Mutations in a nanobody designed against a Bacteroidota response regulator

The target is a response regulator from a Bacteroidota bacterium.

Target sequence: MKIMIVDDNAGMREMIRDIACRTSDEVVECSDGGTAVTEFGRFRPDTVLMDIEMKGMDGFTAAGHITNIDPAARIIFVTSHNTSAFRTKAKLLHVTGFVCKDRLSDLLTLLERTPSSTPSSEEERS

Starting nanobody, numbered sequentially along the chain: QVQLQESGGGLVQAGGSLRLSCAASGRTSNIRLMAWFRQTPGKEREFVAAINLRNDFTLYADSVKGRLTISRGNAKNTVSLQMNVLKPDDTAVYYCAAFQKIGDKRYLYWGQGTQVTVSS

The two are predicted to dock like this:
């Protein structure tokens, strides 16, 4: 899978990558919304994992631009704040999903990957 | 399998401090991060703090920033939670969690929990 991770914090991007990504994935990391929009056209990711609150272009604005490039773009917001305003705005943009940073394991479900909560899970291969 | 053992919980007065500890044992290779969660009766388990064991990046819930500090313990695959300026709202069962990634297999382990009670 081709995955784009957009968050202005490098440590946060690394934590998201550790939880959500397989060794077989192609991963591009962006530190801001403007770069994410530019790299989207070049990289054409299968999924964009996008922070909302970023300096400069925020995640809602970036998602709007990406959706204009590709209306079928699969965008999952990954945010520190679970407000009703953010959820309402995400629904209006028809994004694929909305995950709080305090529940990063929920990314596995949205990526249609086997949950790691049970030790009996079979090993996944690329 | 990974086993997690919490310690350090107890009763403390508001404004006081506690230090929680969690040690991972068993097949502990490739534990990527360890974390603390807490739960009060009738509520969902709430994230408190996490540390990435490869690069020491830390993440905190907004409600605990500046008061609670996650760090590595003295032993390998041990973390601690220093809890300062405790409030009655911090009363909860505190659970340790460990995330292990072996190849593409992802495992999440939970401890049994340790009670922290903060009195007024």
């Amino acid at each position: 899978m081709k995955i784009m991770i957009v968050d202005d914090n490098a440590g946060m991007r690394e934590m998201i990558r550790d939880i959500a990504c397989r060794t077989s994935d192609e991963v591009v990391e962006c530190s801001d919304g403007g770069t994410a929009v530019t790299e989207f056209g070049r990289f054409r990711p299968d999924t964009v994992l996008m922070d909302i609150e970023m300096k400069g272009m925020d995640g809602f604005t970036a998602a709007g631009h990406i959706t204009n490039i590709d209306p079928a773009a699969r965008i999952i917001f990954v945010t520190s704040h679970n407000t009703s305003a953010f959820r309402t705005k995400a629904k209006l943009l028809h994004v694929t999903g909305f995950v709080c940073k305090d529940r990063l394991s929920d990314l596995l479900t949205l990526l249609e990957r086997t949950p790691s909560s049970t030790p009996s899970s079979e090993e996944e291969r690329s | 399998q990974v086993q997690l053992q919490e310690s350090g919980g107890g009763l403390v007065q508001a404004g006081g401090s506690l230090r929680l500890s969690c040690a991972a044992s068993g097949r502990t290779s490739n534990i990527r991060l360890m974390a603390w969660f807490r739960q009060t009766p009738g509520k969902e388990r709430e994230f408190v703090a996490a540390i990435n064991l490869r690069n020491d990046f830390t993440l905190y819930a907004d409600s605990v920033k500046g008061r609670l500090t996650i760090s590595r313990g003295n032993a390998k695959n041990t973390v601690s939670l220093q809890m300062n300026v405790l409030k009655p709202d911090d009363t909860a069962v505190y659970y340790c969690a460990a995330f292990q990634k072996i190849g593409d297999k992802r495992y999440l382990y939970w401890g049994q929990g340790t009670q922290v009670t903060v009195s007024s």

Every structure and every effect on binding reported here comes from computation, not from experiment.

The first candidate makes the binder mutations Leu33→Phe in CDR1 and Leu108→Asp in CDR3. Leu33 rests against target Met15, while binder Leu108 has no stable contact. Following these mutations, the complex shows essentially unchanged predicted binding, and the starting design remains the incumbent. Phe33 still meets Met15 and Asp108 grazes the target's C-terminal tail. The pose shifts, bringing binder Tyr107 onto target Thr118 but separating binder Phe99 from target Ile19 and breaking the hydrogen bonds from binder Arg106 to the target backbone. Gains and losses may cancel.

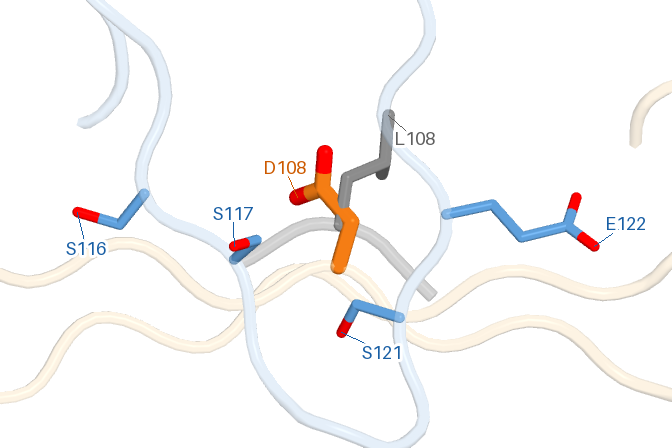
Binder Leu108→Asp with target Ser116, Ser117, Ser121 and Glu122, showing the old side chain in gray, the new in orange and target residues in blue. These views use one predicted model apiece and draw its polar contacts as dashes; the description keeps to bonds found in a majority of the models.

Asp104→Ser changes a CDR3 residue that lies against target Arg22 and hydrogen-bonds to the side chain and backbone of target Thr23. Once it is made, the predicted interaction is severely undermined. No reliable pose emerges, so the cause is uncertain, but serine may lack the reach and charge that suit aspartate to this loop.

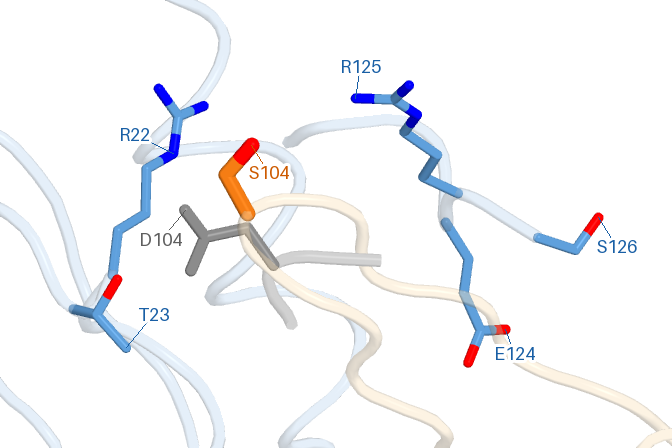
Binder Asp104→Ser with target Arg22, Thr23 and Arg125.

The next candidate pairs Arg54→Ala, removing a CDR2 salt bridge to target Asp18, with Asp104→Asn beside target Arg22 and Thr23. As far as predicted binding goes, the pair is strongly detrimental. The binder cannot be placed with confidence. Each mutation removes a charge that faced an opposite one, a plausible cost, although their shares cannot be separated.

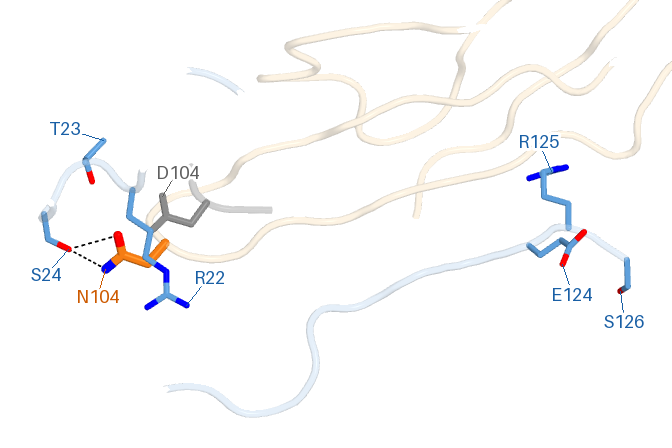
Binder Asp104→Asn with target Arg22, Thr23 and Ser24.

Leu108→Trp enlarges a binder residue that has no lasting contact with the target. Following this mutation, the complex shows about the same computed binding, and the incumbent stays. The tryptophan only brushes target Ser121. Together with the earlier aspartate, this suggests that the position is too peripheral to matter much.

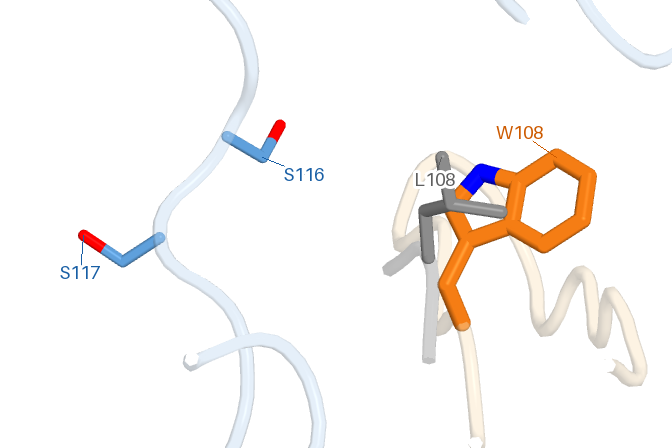
Binder Leu108→Trp with target Ser116 and Ser117.

Leu59→Arg in CDR2 and Phe99→Leu in CDR3 alter hydrophobic contacts with target Met12 and Ile19, respectively. Once both are made, the modelled interaction is greatly weakened. There is no dependable structure to inspect. A charge against methionine could be costly, as could a smaller side chain over Ile19, but neither mutation is tested alone.

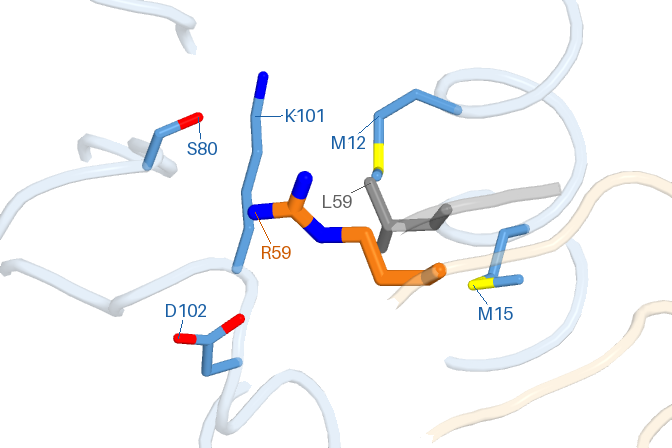
Binder Leu59→Arg with target Met12, Met15, Lys101 and Asp102.

Arg32→Tyr replaces a CDR1 residue that forms a salt bridge with target Asp18, and Asn55→Tyr replaces a CDR2 residue hydrogen-bonded to target Glu14. For binding the target, the combination is predicted to be highly detrimental. The pose is left unresolved. Bulky, neutral rings may be poor substitutes for the polar partners of these acidic helix residues.

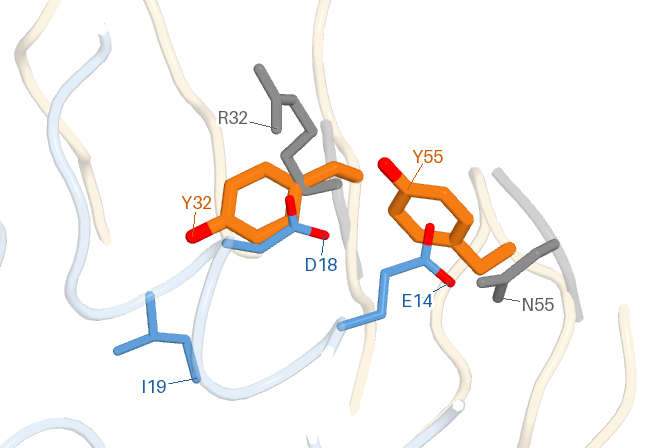
Binder Arg32→Tyr and Asn55→Tyr, laid onto the earlier design's pose, with target Glu14, Asp18 and Ile19.

Another candidate combines Leu33→Ile, at the contact with target Met15, and Asp104→Trp, at the contact with target Arg22 and Thr23. Following these mutations, the complex shows impaired predicted binding. No trustworthy arrangement of the chains is found. Exchanging aspartate for a large indole is chemically the more drastic step, though the isoleucine cannot be excluded as a cause.

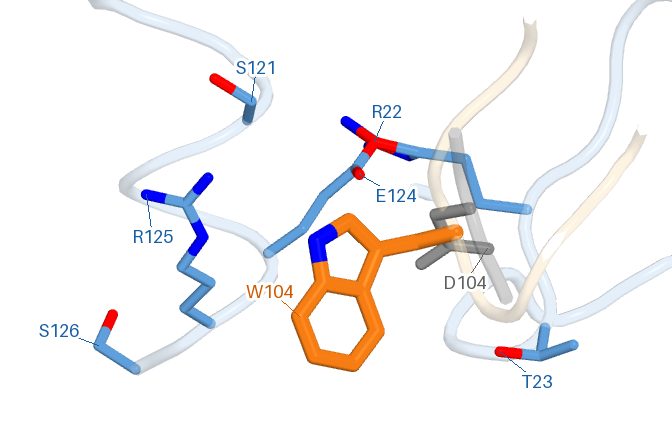
Binder Asp104→Trp with target Arg22, Thr23 and Arg125.

Phe57→Met and Phe99→Leu remove aromatic rings from the binder. Phe57, in CDR2, covers target Asn9, Gly11, Met12 and Met15, and Phe99 sits on target Ile19. Once the mutations are made, the computed interaction is undermined. The pose shifts, yet both new side chains keep the same partners, so the contacts alone do not explain the loss. Flat, rigid rings may fit these surfaces more closely.

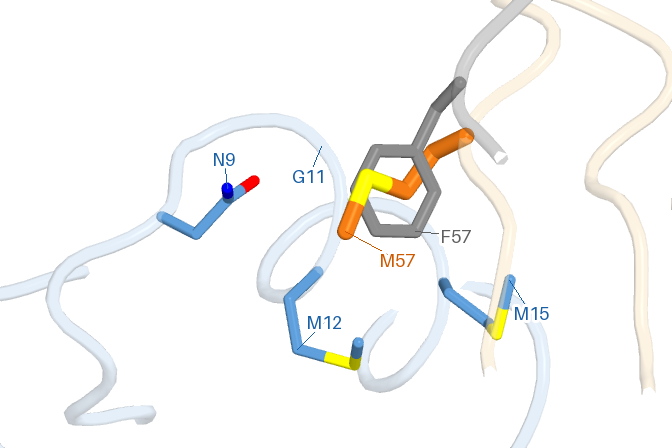
Binder Phe57→Met with target Asn9, Gly11, Met12 and Met15.

Arg32→Glu reverses the charge of the CDR1 residue paired with target Asp18. As far as binding goes, it is expected to be strongly detrimental. Although no reliable pose is available, the likely reason is that a salt bridge gives way to repulsion between carboxylates. The earlier loss in the candidate carrying Tyr32 is also consistent with a preference for positive charge here.

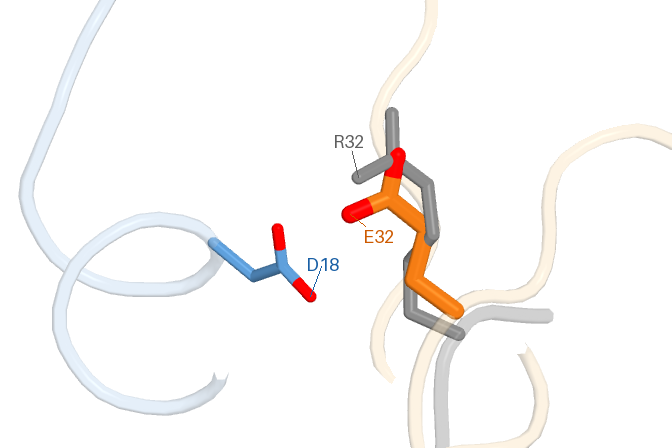
Binder Arg32→Glu with target Asp18.

Asn52→His changes a CDR2 residue that only grazes target Glu14 and Asp18, and Asp104→Tyr changes the partner of target Arg22 and Thr23. Following both, predicted binding is about the same, and neither is kept. His52 lies against target Glu14 and Met15 and hydrogen-bonds to Asp18, whereas Tyr104 finds no stable contact. Binder Leu33 leaves Met15, and binder Arg106 loses its bond to the backbone of target Cys21. New contacts at position 52 may offset the losses, so Asp104 is not indispensable in every setting.

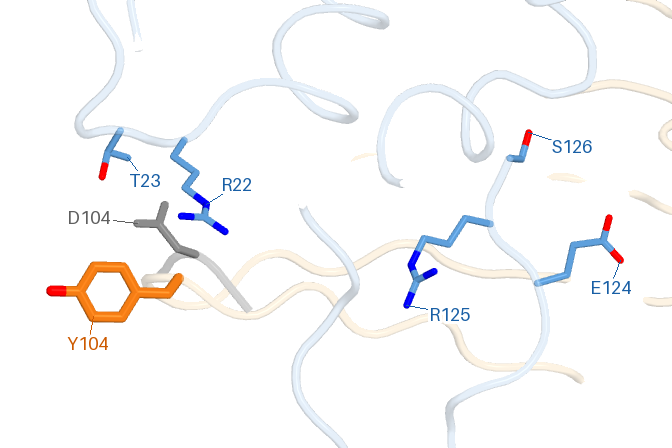
Binder Asp104→Tyr with target Arg22, Thr23 and Arg125.

Phe57→Tyr adds a hydroxyl to the binder ring that covers target Asn9, Gly11, Met12 and Met15. Once it is made, the modelled interaction is preserved much as in the incumbent, which is retained. Tyrosine covers the same residues, suggesting that the ring does the work and the hydroxyl adds little.

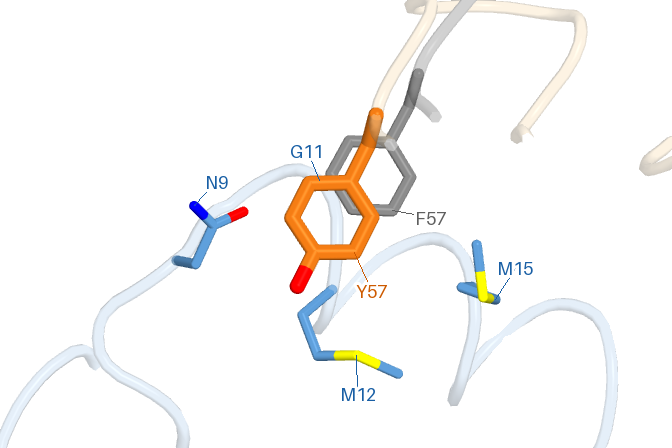
Binder Phe57→Tyr with target Asn9, Gly11, Met12 and Met15.

Phe57→Arg puts a flexible, charged side chain on that same patch around target Gly11 and Met12. In terms of predicted binding, the mutation is detrimental. The binder's placement becomes uncertain. Read alongside the methionine and tyrosine variants, this suggests that the largely nonpolar start of the target helix favors an aromatic ring.

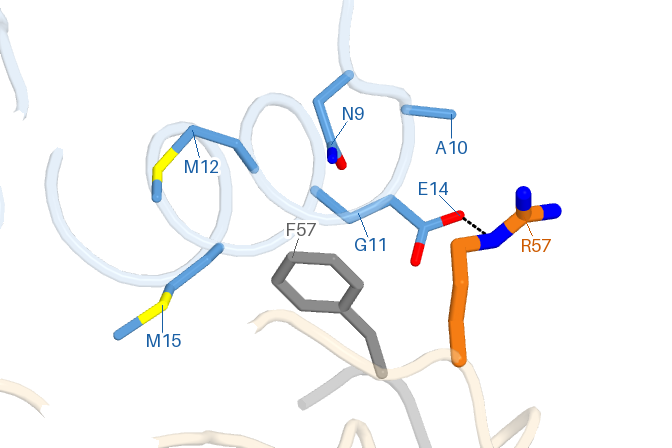
Binder Phe57→Arg with target Asn9, Gly11, Met12, Glu14 and Met15.

Leu33→Val shortens the binder side chain on target Met15, while Tyr107→Asp changes a CDR3 residue with no stable contact. Following these mutations, the complex shows improved predicted binding, and the candidate becomes the incumbent. Val33 stays on Met15 and Asp107 remains unengaged, but the pose shifts. Binder Asn52 now reaches Met15, binder Lys101 hydrogen-bonds to the backbone of target Arg17, and the backbone of binder Gly103 bonds to target Thr23. Hydrogen bonds from binder Asn55, Asp104 and Arg106 to target Glu14, the Thr23 side chain and the Ile19 backbone, respectively, are lost. The new seating may explain the gain, which cannot be assigned to either mutation.

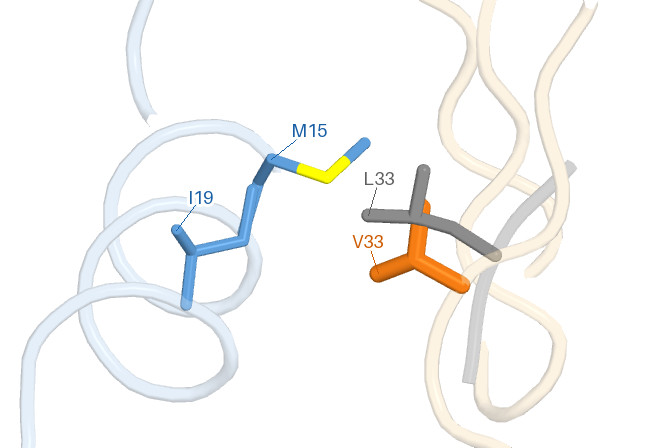
Binder Leu33→Val with target Met15 and Ile19.

On this background, Val33→Ile alters the contact with target Met15, and Leu59→Tyr alters that with target Met12 and Lys101. Once both are made, the computed interaction stays at about the incumbent's level, and they are not carried forward. Ile33 meets target Ile19 instead of Met15, while Tyr59 keeps the leucine's partners. Binder Asp104 and Arg106 regain their lost hydrogen bonds, but binder Arg32, Asn52 and Lys101 give up contacts with the target helix. The exchange appears roughly even.

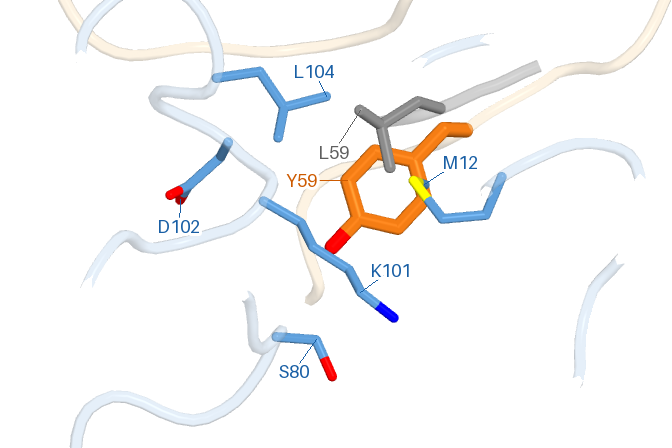
Binder Leu59→Tyr with target Met12, Lys101 and Asp102.

Asn55→Ser shortens a binder residue that now only skims target Gly11 and Glu14, and Phe99→Tyr extends the ring on target Ile19. As far as predicted binding goes, the pair is beneficial, and both join the incumbent. Ser55 hydrogen-bonds to Glu14, and Tyr99 remains on Ile19. Binder Gly103 gains a backbone-to-backbone bond with target Thr23, while binder Lys101 loses its bond to the backbone of target Asp18. Restoring a polar contact while keeping the aromatic one is a plausible benefit, though neither mutation is isolated.

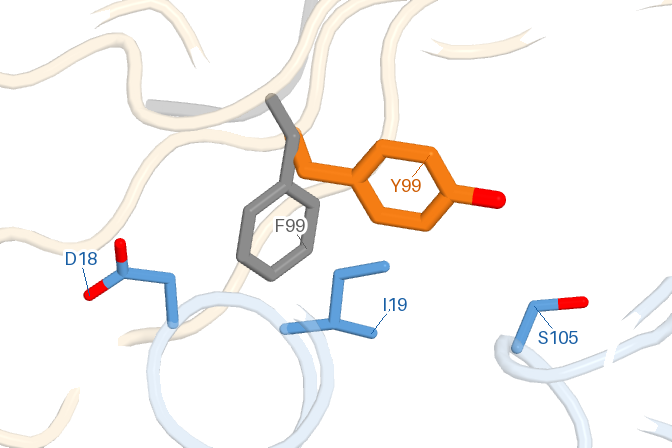
Binder Phe99→Tyr with target Asp18, Ile19 and Ser105.

Asn52→Val replaces a binder residue that, in the incumbent, hydrogen-bonds to target Asp18. Following this mutation, the complex shows improved computed binding, and Val52 is carried forward. The valine gives up that bond and settles against target Glu14 and Met15, and binder Ala50 and Leu59 also come into contact with Met15. A snug nonpolar cluster around the methionine is apparently worth more than the hydrogen bond.

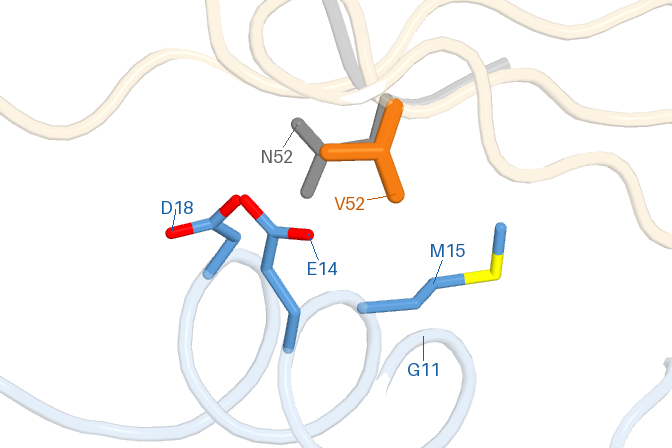
Binder Asn52→Val with target Gly11, Glu14, Met15 and Asp18.

Asn30→Gly changes a CDR1 residue with no stable contact, and Val52→Leu lengthens the side chain on target Glu14 and Met15. Once they are made, the predicted interaction is sharply undermined, and the incumbent stands. Gly30 remains unengaged and Leu52 keeps the valine's partners, but binder Ala50 and Leu59 leave Met15, and binder Val33 leaves target Ile19. New hydrogen bonds from binder Tyr99 and Lys101 to the target backbone evidently do not compensate. Leucine may wedge the cluster open, although glycine could also loosen CDR1.

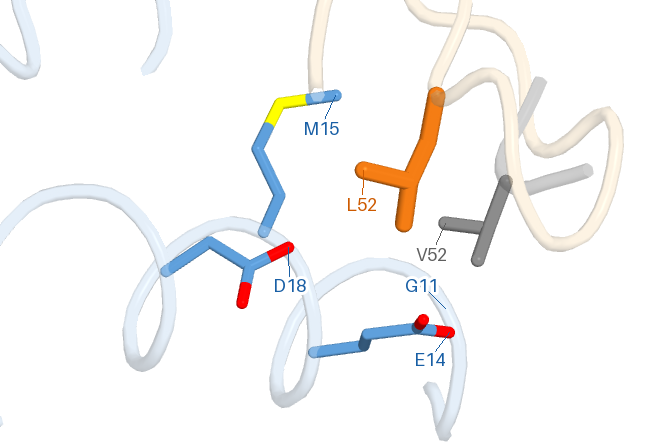
Binder Val52→Leu with target Gly11, Glu14, Met15 and Asp18.

The best design overall carries Leu33→Val, Asn52→Val, Asn55→Ser, Phe99→Tyr and Tyr107→Asp. Its predicted binding is far better than that of the starting nanobody, and its interface is modelled with confidence.

Final sequence: QVQLQESGGGLVQAGGSLRLSCAASGRTSNIRVMAWFRQTPGKEREFVAAIVLRSDFTLYADSVKGRLTISRGNAKNTVSLQMNVLKPDDTAVYYCAAYQKIGDKRDLYWGQGTQVTVSS

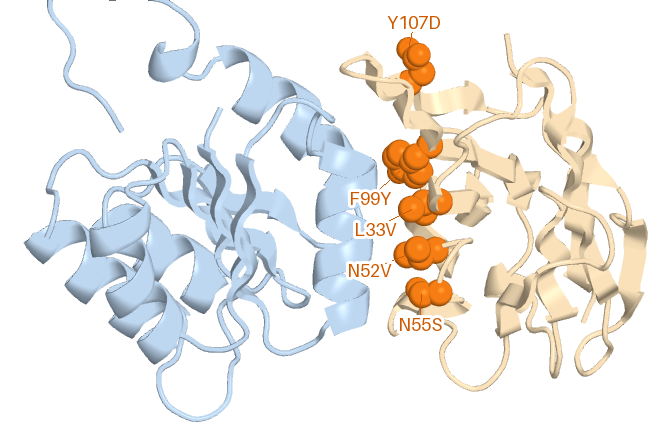
The whole final complex, with the target in pale blue, the binder in pale orange and side chains that differ from the start as orange spheres.

The predictions favor a binder that closely covers the nonpolar helix face formed by target Met12, Met15 and Ile19. On the binder, this means an aromatic ring at position 57, compact side chains such as Val33, Ala50 and Val52 around the target's Met15, an uncharged packing residue at 59, and a ring at 99 over the target's Ile19. Valine at 52 is the only gain traced to a single mutation.

Around this core, the predictions favor complementary polar groups. Binder Arg32 pairs with target Asp18, and binder Arg54 and Ser55 engage target Glu14. In CDR3, Lys101, Gly103, Asp104 and Arg106 hydrogen-bond to the target backbone between Arg17 and Ser24, with aspartate the best-supported choice at 104. Salt bridges also join binder Arg106 to target Glu112 and framework Glu44 to target Arg103, while framework Phe47 rests on target Asp102.

The predictions argue against an acid at binder position 32, arginine at 57 and serine at 104. With less certainty, because the mutations come in pairs, they also disfavor leucine at 52, arginine at 59, leucine at 99 and the loss of Arg54. Changes at binder position 108, near the target's tail, offer no predicted benefit.